# Antibody variants against a Nocardia DUF2945 domain-containing protein

The target was a DUF2945 domain-containing protein from Nocardia: MFDKLAVGDSVAWWADSHGRGVEAHDPKAVLRSGRVVSVHHHPTEPNRVVACLVECRAPAAGVYIATIRPDQGHQPTVLTRADDH

The starting antibody Fv, with heavy and light chains each numbered sequentially, was: VH: DVQLQESGPSLVKPSQTLSLTCSVTGDSNKLTLWSWIRKFPGNRLEYMGYVTASGRSGYNPSLKSRISITRDTSKNQYYLDLNSVTTEDTATYYCANQQDDYWGQGTLVTVSA VL: DIVLTQSPATLSVTPGNSVSLSCRASQSDGLNLHWYQQKSHESPRLLIKYDSYPDSGIPSRFRGRGRGTRFRLSINSVETEDFGMYFCQQLGQRHFTFGGGTKLEIK

Here is the predicted structure of the unmutated complex.
């Protein structure tokens, strides 16, 4: 899941209005998507991803950075791999 | 290892454009998020904005009308342009990559008539 | 915008004692909190990323914790090299911001 994310991947996930990860069928769920711009690993477990920064675009807000984390319940799905280019 | 160095004028007159360059050396090809941050007199930090490897930029809303952050990938350089400066823009300016905690040494820019 | 309020503004401590620095956010919209140290005439140094993960090479006496809007940096058995400024930074869902800082000084 997170441990397979790479910079340049396009990803999507479901979050509530407070940015917590939720299931797709949750009544509060809002779909978020963007391109992974950095992947951050645990300091002593090099294969464990603790966060990803994702560059997003929204009509009103423009370009912004969102952070996704396994311990905040985010479950990203890869839409397009960087290395598929 | 990666090294960052800010360069540009140390003195700028009010109403002019402050232009700084961040030059990056070393093995930086996996680093994709480059930031400008400034420290005011009195030790207050302000995040100014970023540019990504794809060339997209995002800015602090308080600066959005007068800031531009860009990249030249062939030179491995990152640029800050801040228009219409006032004395309140006097600060030490840093370029940084916060993915792996790389910072330049900072450059003091004074805005004075 | 998310405002980070650090307290106290100045904290005086005798080396060997332990301290806790506070960072409080005005709202909790997916905050991801980093802690930086900055000594005089130096660039900032990352201590703790994403609330509680120490950066590589950071001494174990530095510990971050928090959730929601309340975050703390603990320094167990302060050493003379620890004096300086400490900043929290949030990397939320939009714009990144810094707290106003806490100065850690010798008592």
């Amino acid at each position: 899941m997170f441990d397979k994310l790479a910079v340049g991947d396009s990803v999507a996930w479901w979050a509530d209005s407070h940015g917590r990860g939720v299931e797709a069928h949750d009544p509060k769920a809002v779909l978020r998507s963007g391109r992974v711009v950095s992947v951050h690993h645990h300091p002593t477990e090099p294969n464990r991803v603790v966060a990803c920064l994702v560059e997003c675009r929204a009509p009103a807000a423009g370009v912004y950075i969102a952070t996704i984390r396994p311990d905040q319940g985010h479950q990203p799905t890869v839409l397009t791999r960087a290395d598929d280019h | 290892d990666v090294q960052l160095q800010e360069s540009g004028p140390s003195l700028v007159k009010p109403s002019q454009t402050l232009s700084l360059t961040c030059s990056v050396t070393g093995d930086s090809n996996k680093l994709t998020l480059w930031s400008w941050i400034r420290k005011f007199p009195g030790n207050r930090l302000e995040y100014m904005g970023y540019v990504t490897a794809s060339g997209r930029s995002g800015y602090n809303p308080s600066l959005k009308s007068r800031i531009s952050i860009t990249r030249d990938t062939s030179k491995n350089q990152y640029y800050l342009d801040l228009n219409s400066v006032t004395t309140e823009d006097t600060a030490t300016y840093y370029c940084a990559n916060q993915q792996d905690d790389y910072w330049g040494q900072g450059t003091l820019v004074t805005v004075s008539a | 915008d998310i405002v980070l309020t650090q307290s106290p503004a100045t904290l005086s401590v005798t080396p060997g004692n332990s301290v806790s620095l506070s960072c409080r956010a005005s709202q909790s919209d997916g905050l991801n909190l980093h802690w930086y140290q900055q000594k005089s005439h130096e660039s900032p140094r990352l201590l703790i990323k994403y609330d509680s993960y120490p950066d590589s090479g950071i001494p174990s006496r530095f510990r971050g914790r928090g959730r929601g809007t309340r975050f703390r940096l603990s320094i167990n058995s302060v050493e003379t090299e620890d004096f300086g400024m400490y900043f929290c930074q949030q990397l939320g869902q939009r714009h990144f911001t810094f707290g106003g800082g806490t100065k850690l000084e010798i008592k």

None of these binders was made or assayed, so all structures and binding effects are predictions.

Variant 1 was light D29V+Y50R+Y53H. Light D29 had grazed target S17 and H18, light Y50 had hydrogen-bonded to target H40 and packed against H40, A51, T67 and R69, and light Y53 had rested on target H42 and V50. After these substitutions, the binder was predicted to bind far more loosely. No reliable pose emerged, so the damage could not be traced to one position.

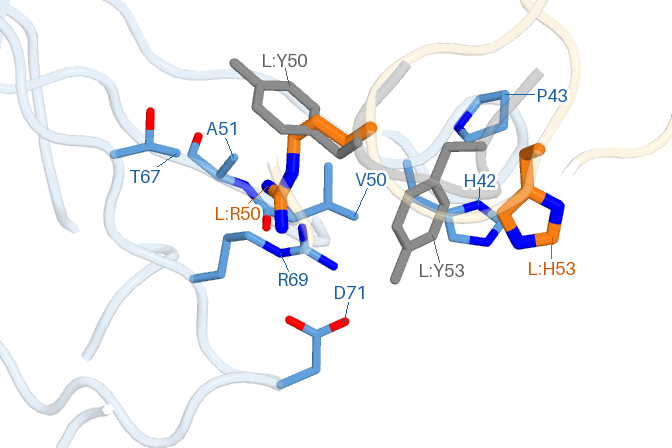
Light Y50R+Y53H is overlaid on the baseline pose near target H42, V50, T67 and R69, with old side chains gray, new ones orange and target residues blue. Dashes in these pictures mark polar contacts in a single prediction; the text follows the consensus of the predictions, so the two can differ.

Variant 2 was heavy S57D, at a CDR-H2 serine that only brushed target V63. Once it was introduced, the modelled interaction weakened. The binder could not be placed with confidence, and the serine's marginal contact did not explain why.

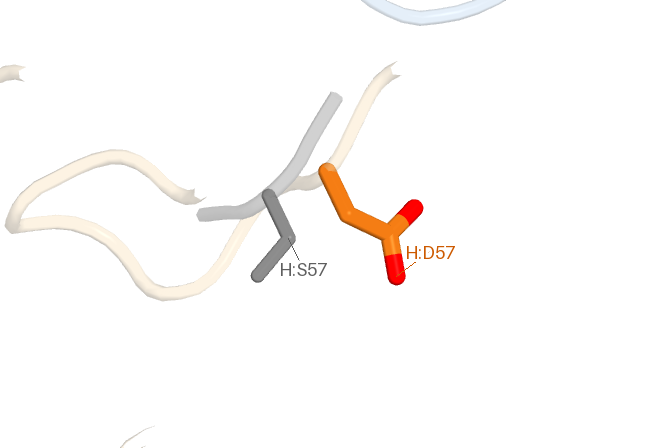
Heavy S57D is shown, with no target residue close enough to draw.

Variant 3 combined heavy Y50D+S54A with light D29N. Heavy Y50 had packed against target I65, while heavy S54 lightly touched target E55 and light D29 skimmed target S17 and H18. With these acquired, the complex was expected to be much less stable. There was no dependable pose. Putting a charge against hydrophobic I65 may have been costly, but that substitution was not isolated.

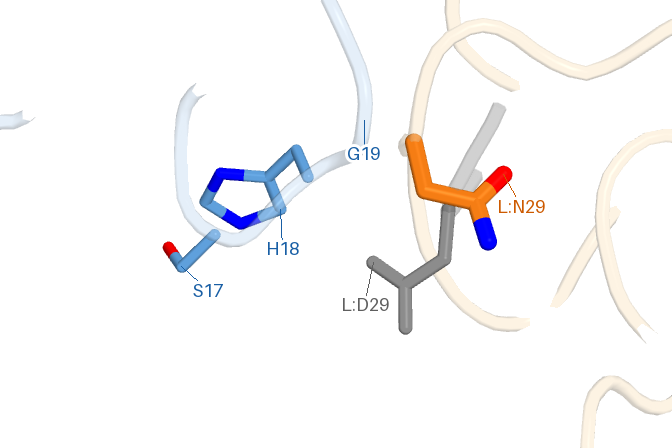
Light D29N is shown near target S17, H18 and G19.

Variant 4 was heavy R56G. The arginine had packed against target E55 and formed a salt bridge with it, but also lay near the positive target R57. After the substitution, the binder was predicted to bind about as before, and the baseline stayed. Glycine barely reached target E55 and V63. The lost attraction may have been offset by relief from repulsion.

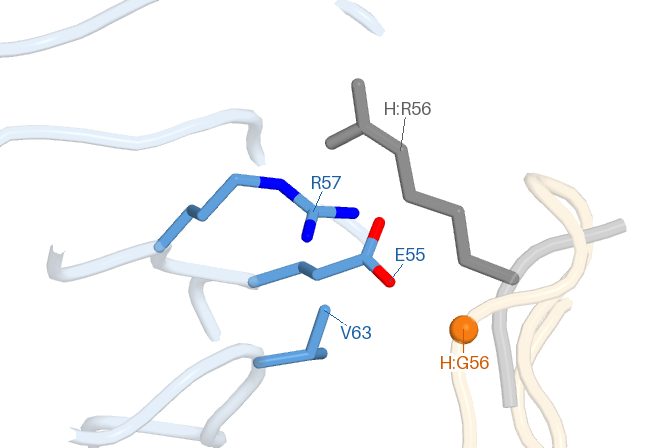
Heavy R56G is shown with target E55, R57 and V63.

Variant 5 was heavy G58N, at a CDR-H2 position with no steady target contact. Once it was introduced, the computed interaction strengthened, and this became the baseline. The asparagine only grazed target V63 and Y64. Elsewhere, heavy Y50 gained a hydrogen bond to the target I65 backbone and light D29 packed against target H18, while heavy T32 lost its bond to the target V37 backbone. The benefit was probably indirect, through a shift in how the binder sat.

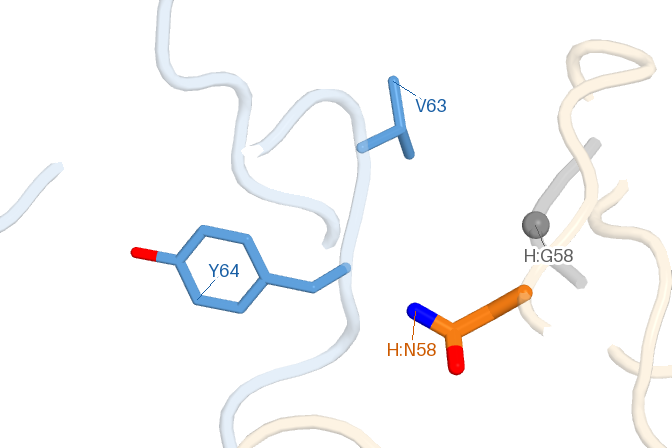
Heavy G58N is shown beside target V63 and Y64.

Variant 6 was light P54L, at a CDR-L2 proline resting on target P43. With leucine there, the complex was expected to be about as stable as before, and proline was retained. Leucine hardly touched P43, suggesting that this contact contributed little.

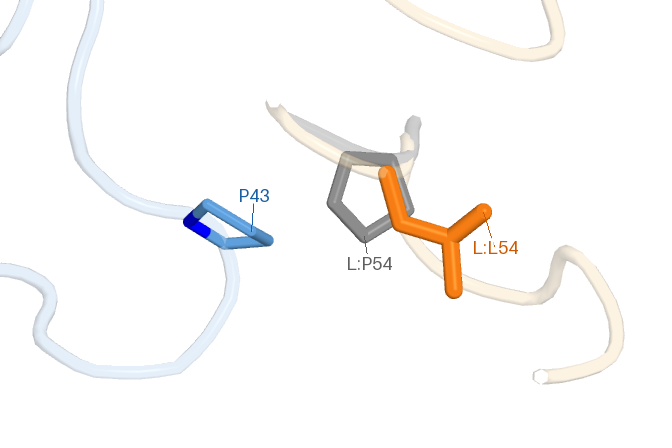
Light P54L is shown beside target P43.

Variant 7 was heavy L33P+R56A+Q99A. In the baseline, heavy L33 packed against target I65, heavy R56 now lay against target V63, and heavy Q99 brushed target H40 and L53. After these substitutions, the binder was predicted to bind more tightly, and all three joined G58N in the baseline. Proline and alanine kept the I65 and V63 contacts, and heavy A99 hydrogen-bonded through its backbone to target H40. Heavy N29 gained a bond to the target V37 backbone, and heavy L31 settled onto target V7 and V37. Smaller side chains may have allowed a closer approach, though none could be credited individually.

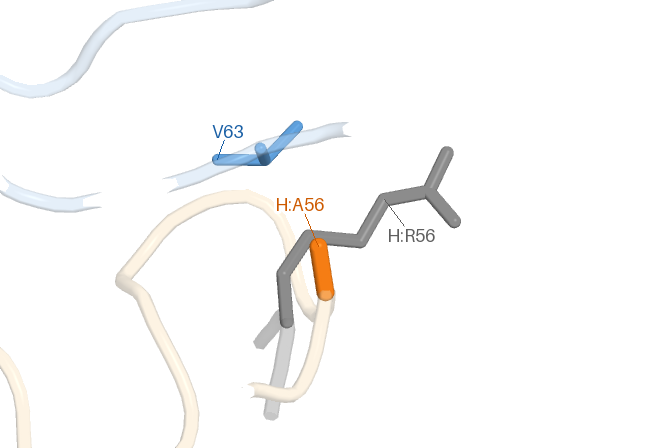
Heavy R56A is shown beside target V63.

Variant 8 was heavy K30R+T52S+D101E. Of the three, only heavy T52 had steady contacts, packing against target E55, V63 and I65. Once these were introduced, the modelled interaction weakened. Serine hydrogen-bonded to E55 but gave up the packing, and the other two positions still made no steady contact. Despite gains elsewhere, heavy S54 lost its bond to target E55 and heavy L31 left target V37. Threonine's missing methyl group was a plausible but unproven cause.

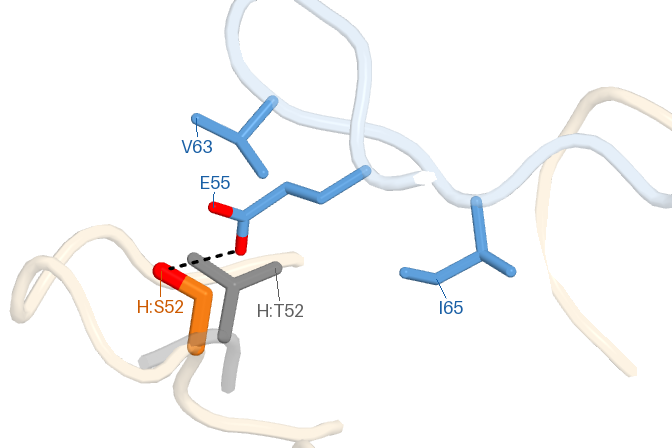
Heavy T52S is shown with target E55, V63 and I65.

Variant 9 combined heavy L31Y with light D29I+L91N. Heavy L31 had packed against target V7 and V37, light D29 had packed against and hydrogen-bonded to target H18, and light L91 had grazed target T67. With these acquired, the complex was expected to be far less stable. No trustworthy pose was found. Isoleucine could not have kept the side-chain bond to H18, but the other substitutions might also have hurt.

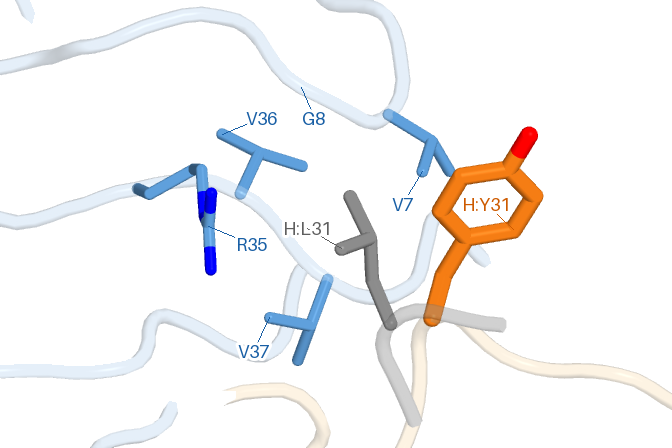
Heavy L31Y is overlaid on the baseline pose near target V7, G8, R35 and V37.

Variant 10 combined heavy T52K+A99V with light D29N. Heavy T52 had sat against target E55, V63 and I65, the heavy A99 backbone had bonded to target H40, and light D29 had engaged target H18. After these substitutions, the binder was predicted to bind much more loosely. The pose was unresolved. Larger side chains may have crowded both heavy-chain sites, and light 29 also lost its charge.

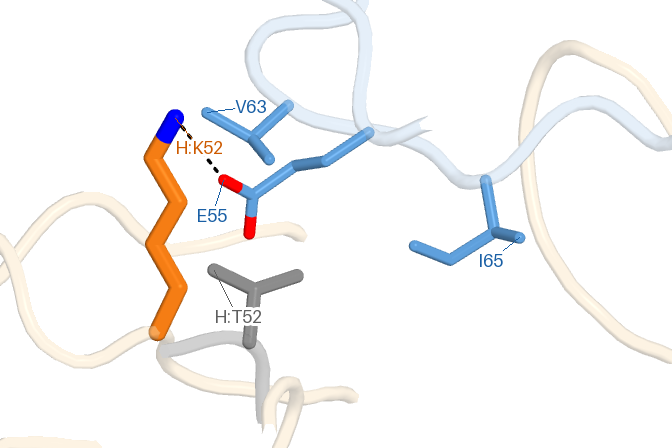
Heavy T52K is shown with target E55, V63 and I65.

Variant 11 was light L31I+Y53K+G92M. Light Y53 had covered target H42, P43 and V50, whereas light L31 and G92 barely met target R69 and I65, respectively. Once these were introduced, the computed interaction weakened. Lysine kept V50 and formed a salt bridge with target D71, but left H42 and P43 and approached the like-charged R69. The isoleucine backbone bonded to target Q72, methionine found no steady partner, and light D29 lost its bond to target H18. The new polar contacts apparently did not repay these losses.

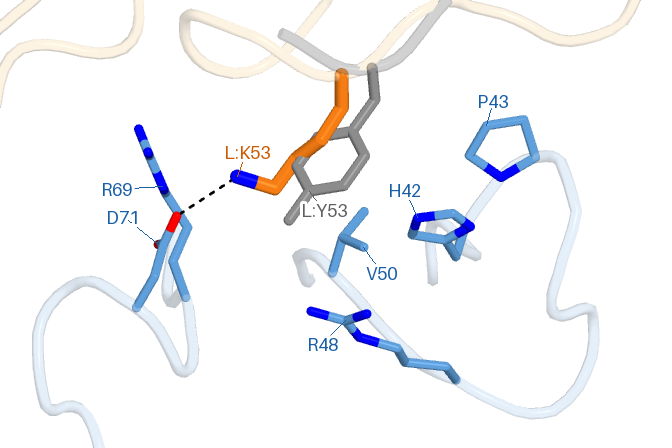
Light Y53K is shown with target H42, P43, V50, R69 and D71.

Variant 12 was light S28E+Y50S+Y53H. Light S28 had no steady contact, light Y50 had bonded to target H40 and packed against H40, A51, T67 and R69, and light Y53 had covered target H42, P43 and V50. With these acquired, the complex was expected to be far less stable. Glutamate found no steady partner, serine only skimmed the tyrosine's site, and histidine kept just V50. Light N32 switched its hydrogen bond from target R69 to T67. Losing two broad tyrosine surfaces was the likeliest explanation.

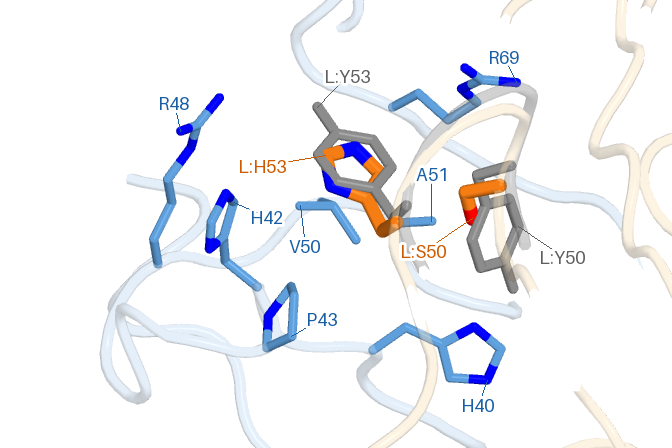
Light Y50S+Y53H is shown with target H40, H42, P43, V50, A51 and R69.

Variant 13 was heavy N29E, at a CDR-H1 asparagine hydrogen-bonded to the target V37 backbone. After the substitution, the binder was predicted to bind more loosely. Glutamate made no steady contact. It is longer and, unlike asparagine, has no side-chain hydrogen-bond donor, either of which could explain the lost bond.

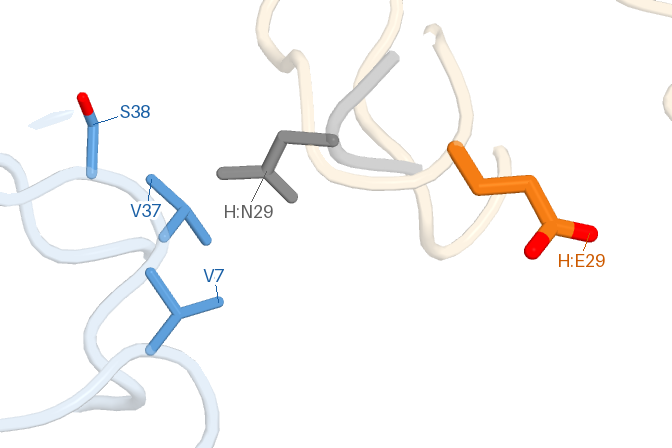
Heavy N29E is shown near target V7, V37 and S38.

Variant 14 was light D29I alone, at the CDR-L1 aspartate that packed against and hydrogen-bonded to target H18. Once it was introduced, the modelled interaction weakened sharply. No reliable pose remained, so this substitution alone could have accounted for variant 9. Every variant with valine or asparagine here had also lost its pose, albeit alongside other changes, suggesting that the carboxylate mattered.

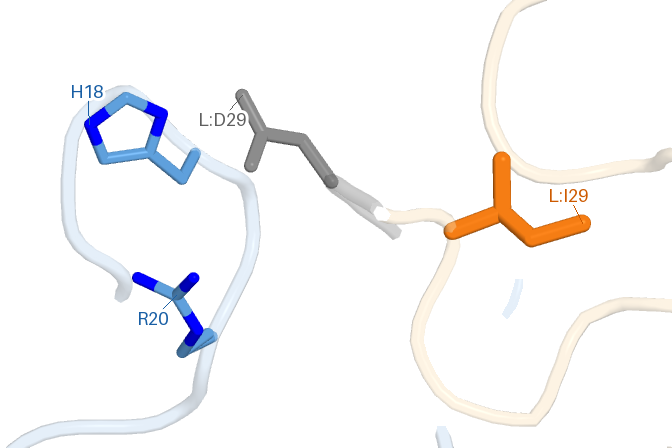
Light D29I is overlaid on the baseline pose near target H18 and R20.

Variant 15 was light N32W. The asparagine had packed against target T67 and hydrogen-bonded to target R69. With tryptophan there, the complex was expected to be much less stable. The ring packed against both residues but made no hydrogen bond. Light Y50 also lost its packing on R69, and heavy A99 its bond to target H40, so the added bulk probably disturbed the surrounding fit.

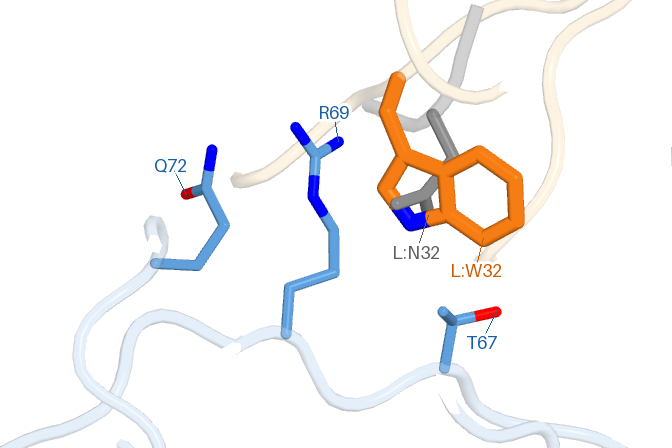
Light N32W is shown with target T67, R69 and Q72.

Variant 16 combined heavy L31F+T32V with light Y50R. Heavy L31 had rested on target V7 and V37, heavy T32 had brushed target V37 and S38, and light Y50 had spanned target H40, A51, T67 and R69. After these substitutions, the binder was predicted to bind far more loosely. Phenylalanine added contacts with target G8 and R35, and valine remained marginal. Arginine kept the H40 bond but left T67 and R69, while light N32 again traded its R69 bond for T67. As in variant 12, replacing light Y50 may have unsettled the contacts around R69.

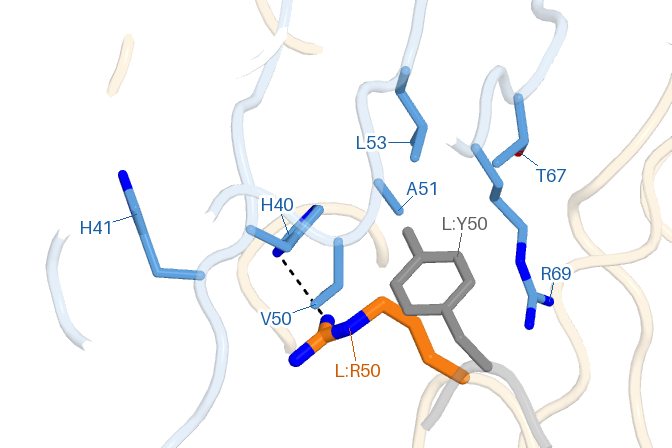
Light Y50R is shown with target H40, V50, A51, T67 and R69.

Variant 17 was heavy N29L, again at the asparagine bonded to the target V37 backbone. Once it was introduced, the computed interaction weakened. Leucine made no steady contact. It resembles asparagine in size but cannot hydrogen-bond through its side chain, so together with N29E it pointed to a need for the amide.

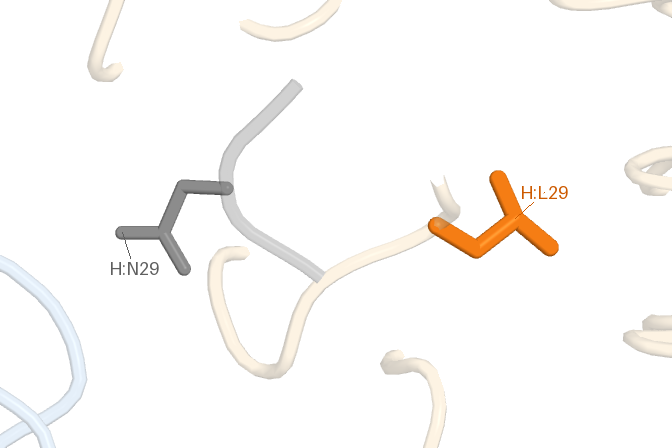
Heavy N29L is shown with the old binder overlaid on the new pose and no target residue close enough to draw.

The best design was variant 7, carrying heavy L33P+R56A+G58N+Q99A. It was predicted to bind far better than the start, with a moderately confident interface. Its sequence was: VH: DVQLQESGPSLVKPSQTLSLTCSVTGDSNKLTPWSWIRKFPGNRLEYMGYVTASGASNYNPSLKSRISITRDTSKNQYYLDLNSVTTEDTATYYCANQADDYWGQGTLVTVSA VL: DIVLTQSPATLSVTPGNSVSLSCRASQSDGLNLHWYQQKSHESPRLLIKYDSYPDSGIPSRFRGRGRGTRFRLSINSVETEDFGMYFCQQLGQRHFTFGGGTKLEIK

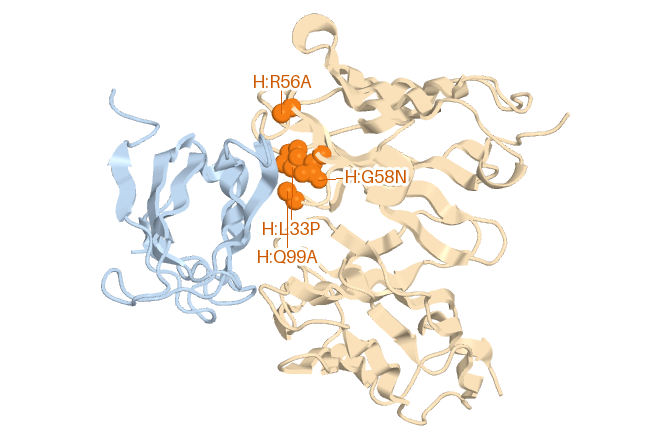
The final complex is shown with the target pale blue, the binder pale orange and the side chains that differ from the start as orange spheres.

On the light chain, the predictions favored aspartate at 29 against target H18 and a small polar asparagine at 32 for target R69, which also formed a salt bridge with light D51. They favored tyrosines at 50 and 53 over the target surface around H40, H42, V50 and R69, although neither was changed alone.

On the heavy chain, they favored asparagine at 29 for the target V37 backbone and asparagine at 58, which probably acted indirectly. Support from combined substitutions extended to leucine at 31 on target V7 and V37, tyrosine at 50 and threonine at 52 around target I65, and compact residues at 33, 56 and 99. Heavy 56 tolerated glycine, and light 54 tolerated leucine.

The predictions argued against bulk at light 32, aspartate at heavy 57, hydrophobic replacements for either residue 29, and trading the light-chain tyrosines for charged or smaller side chains.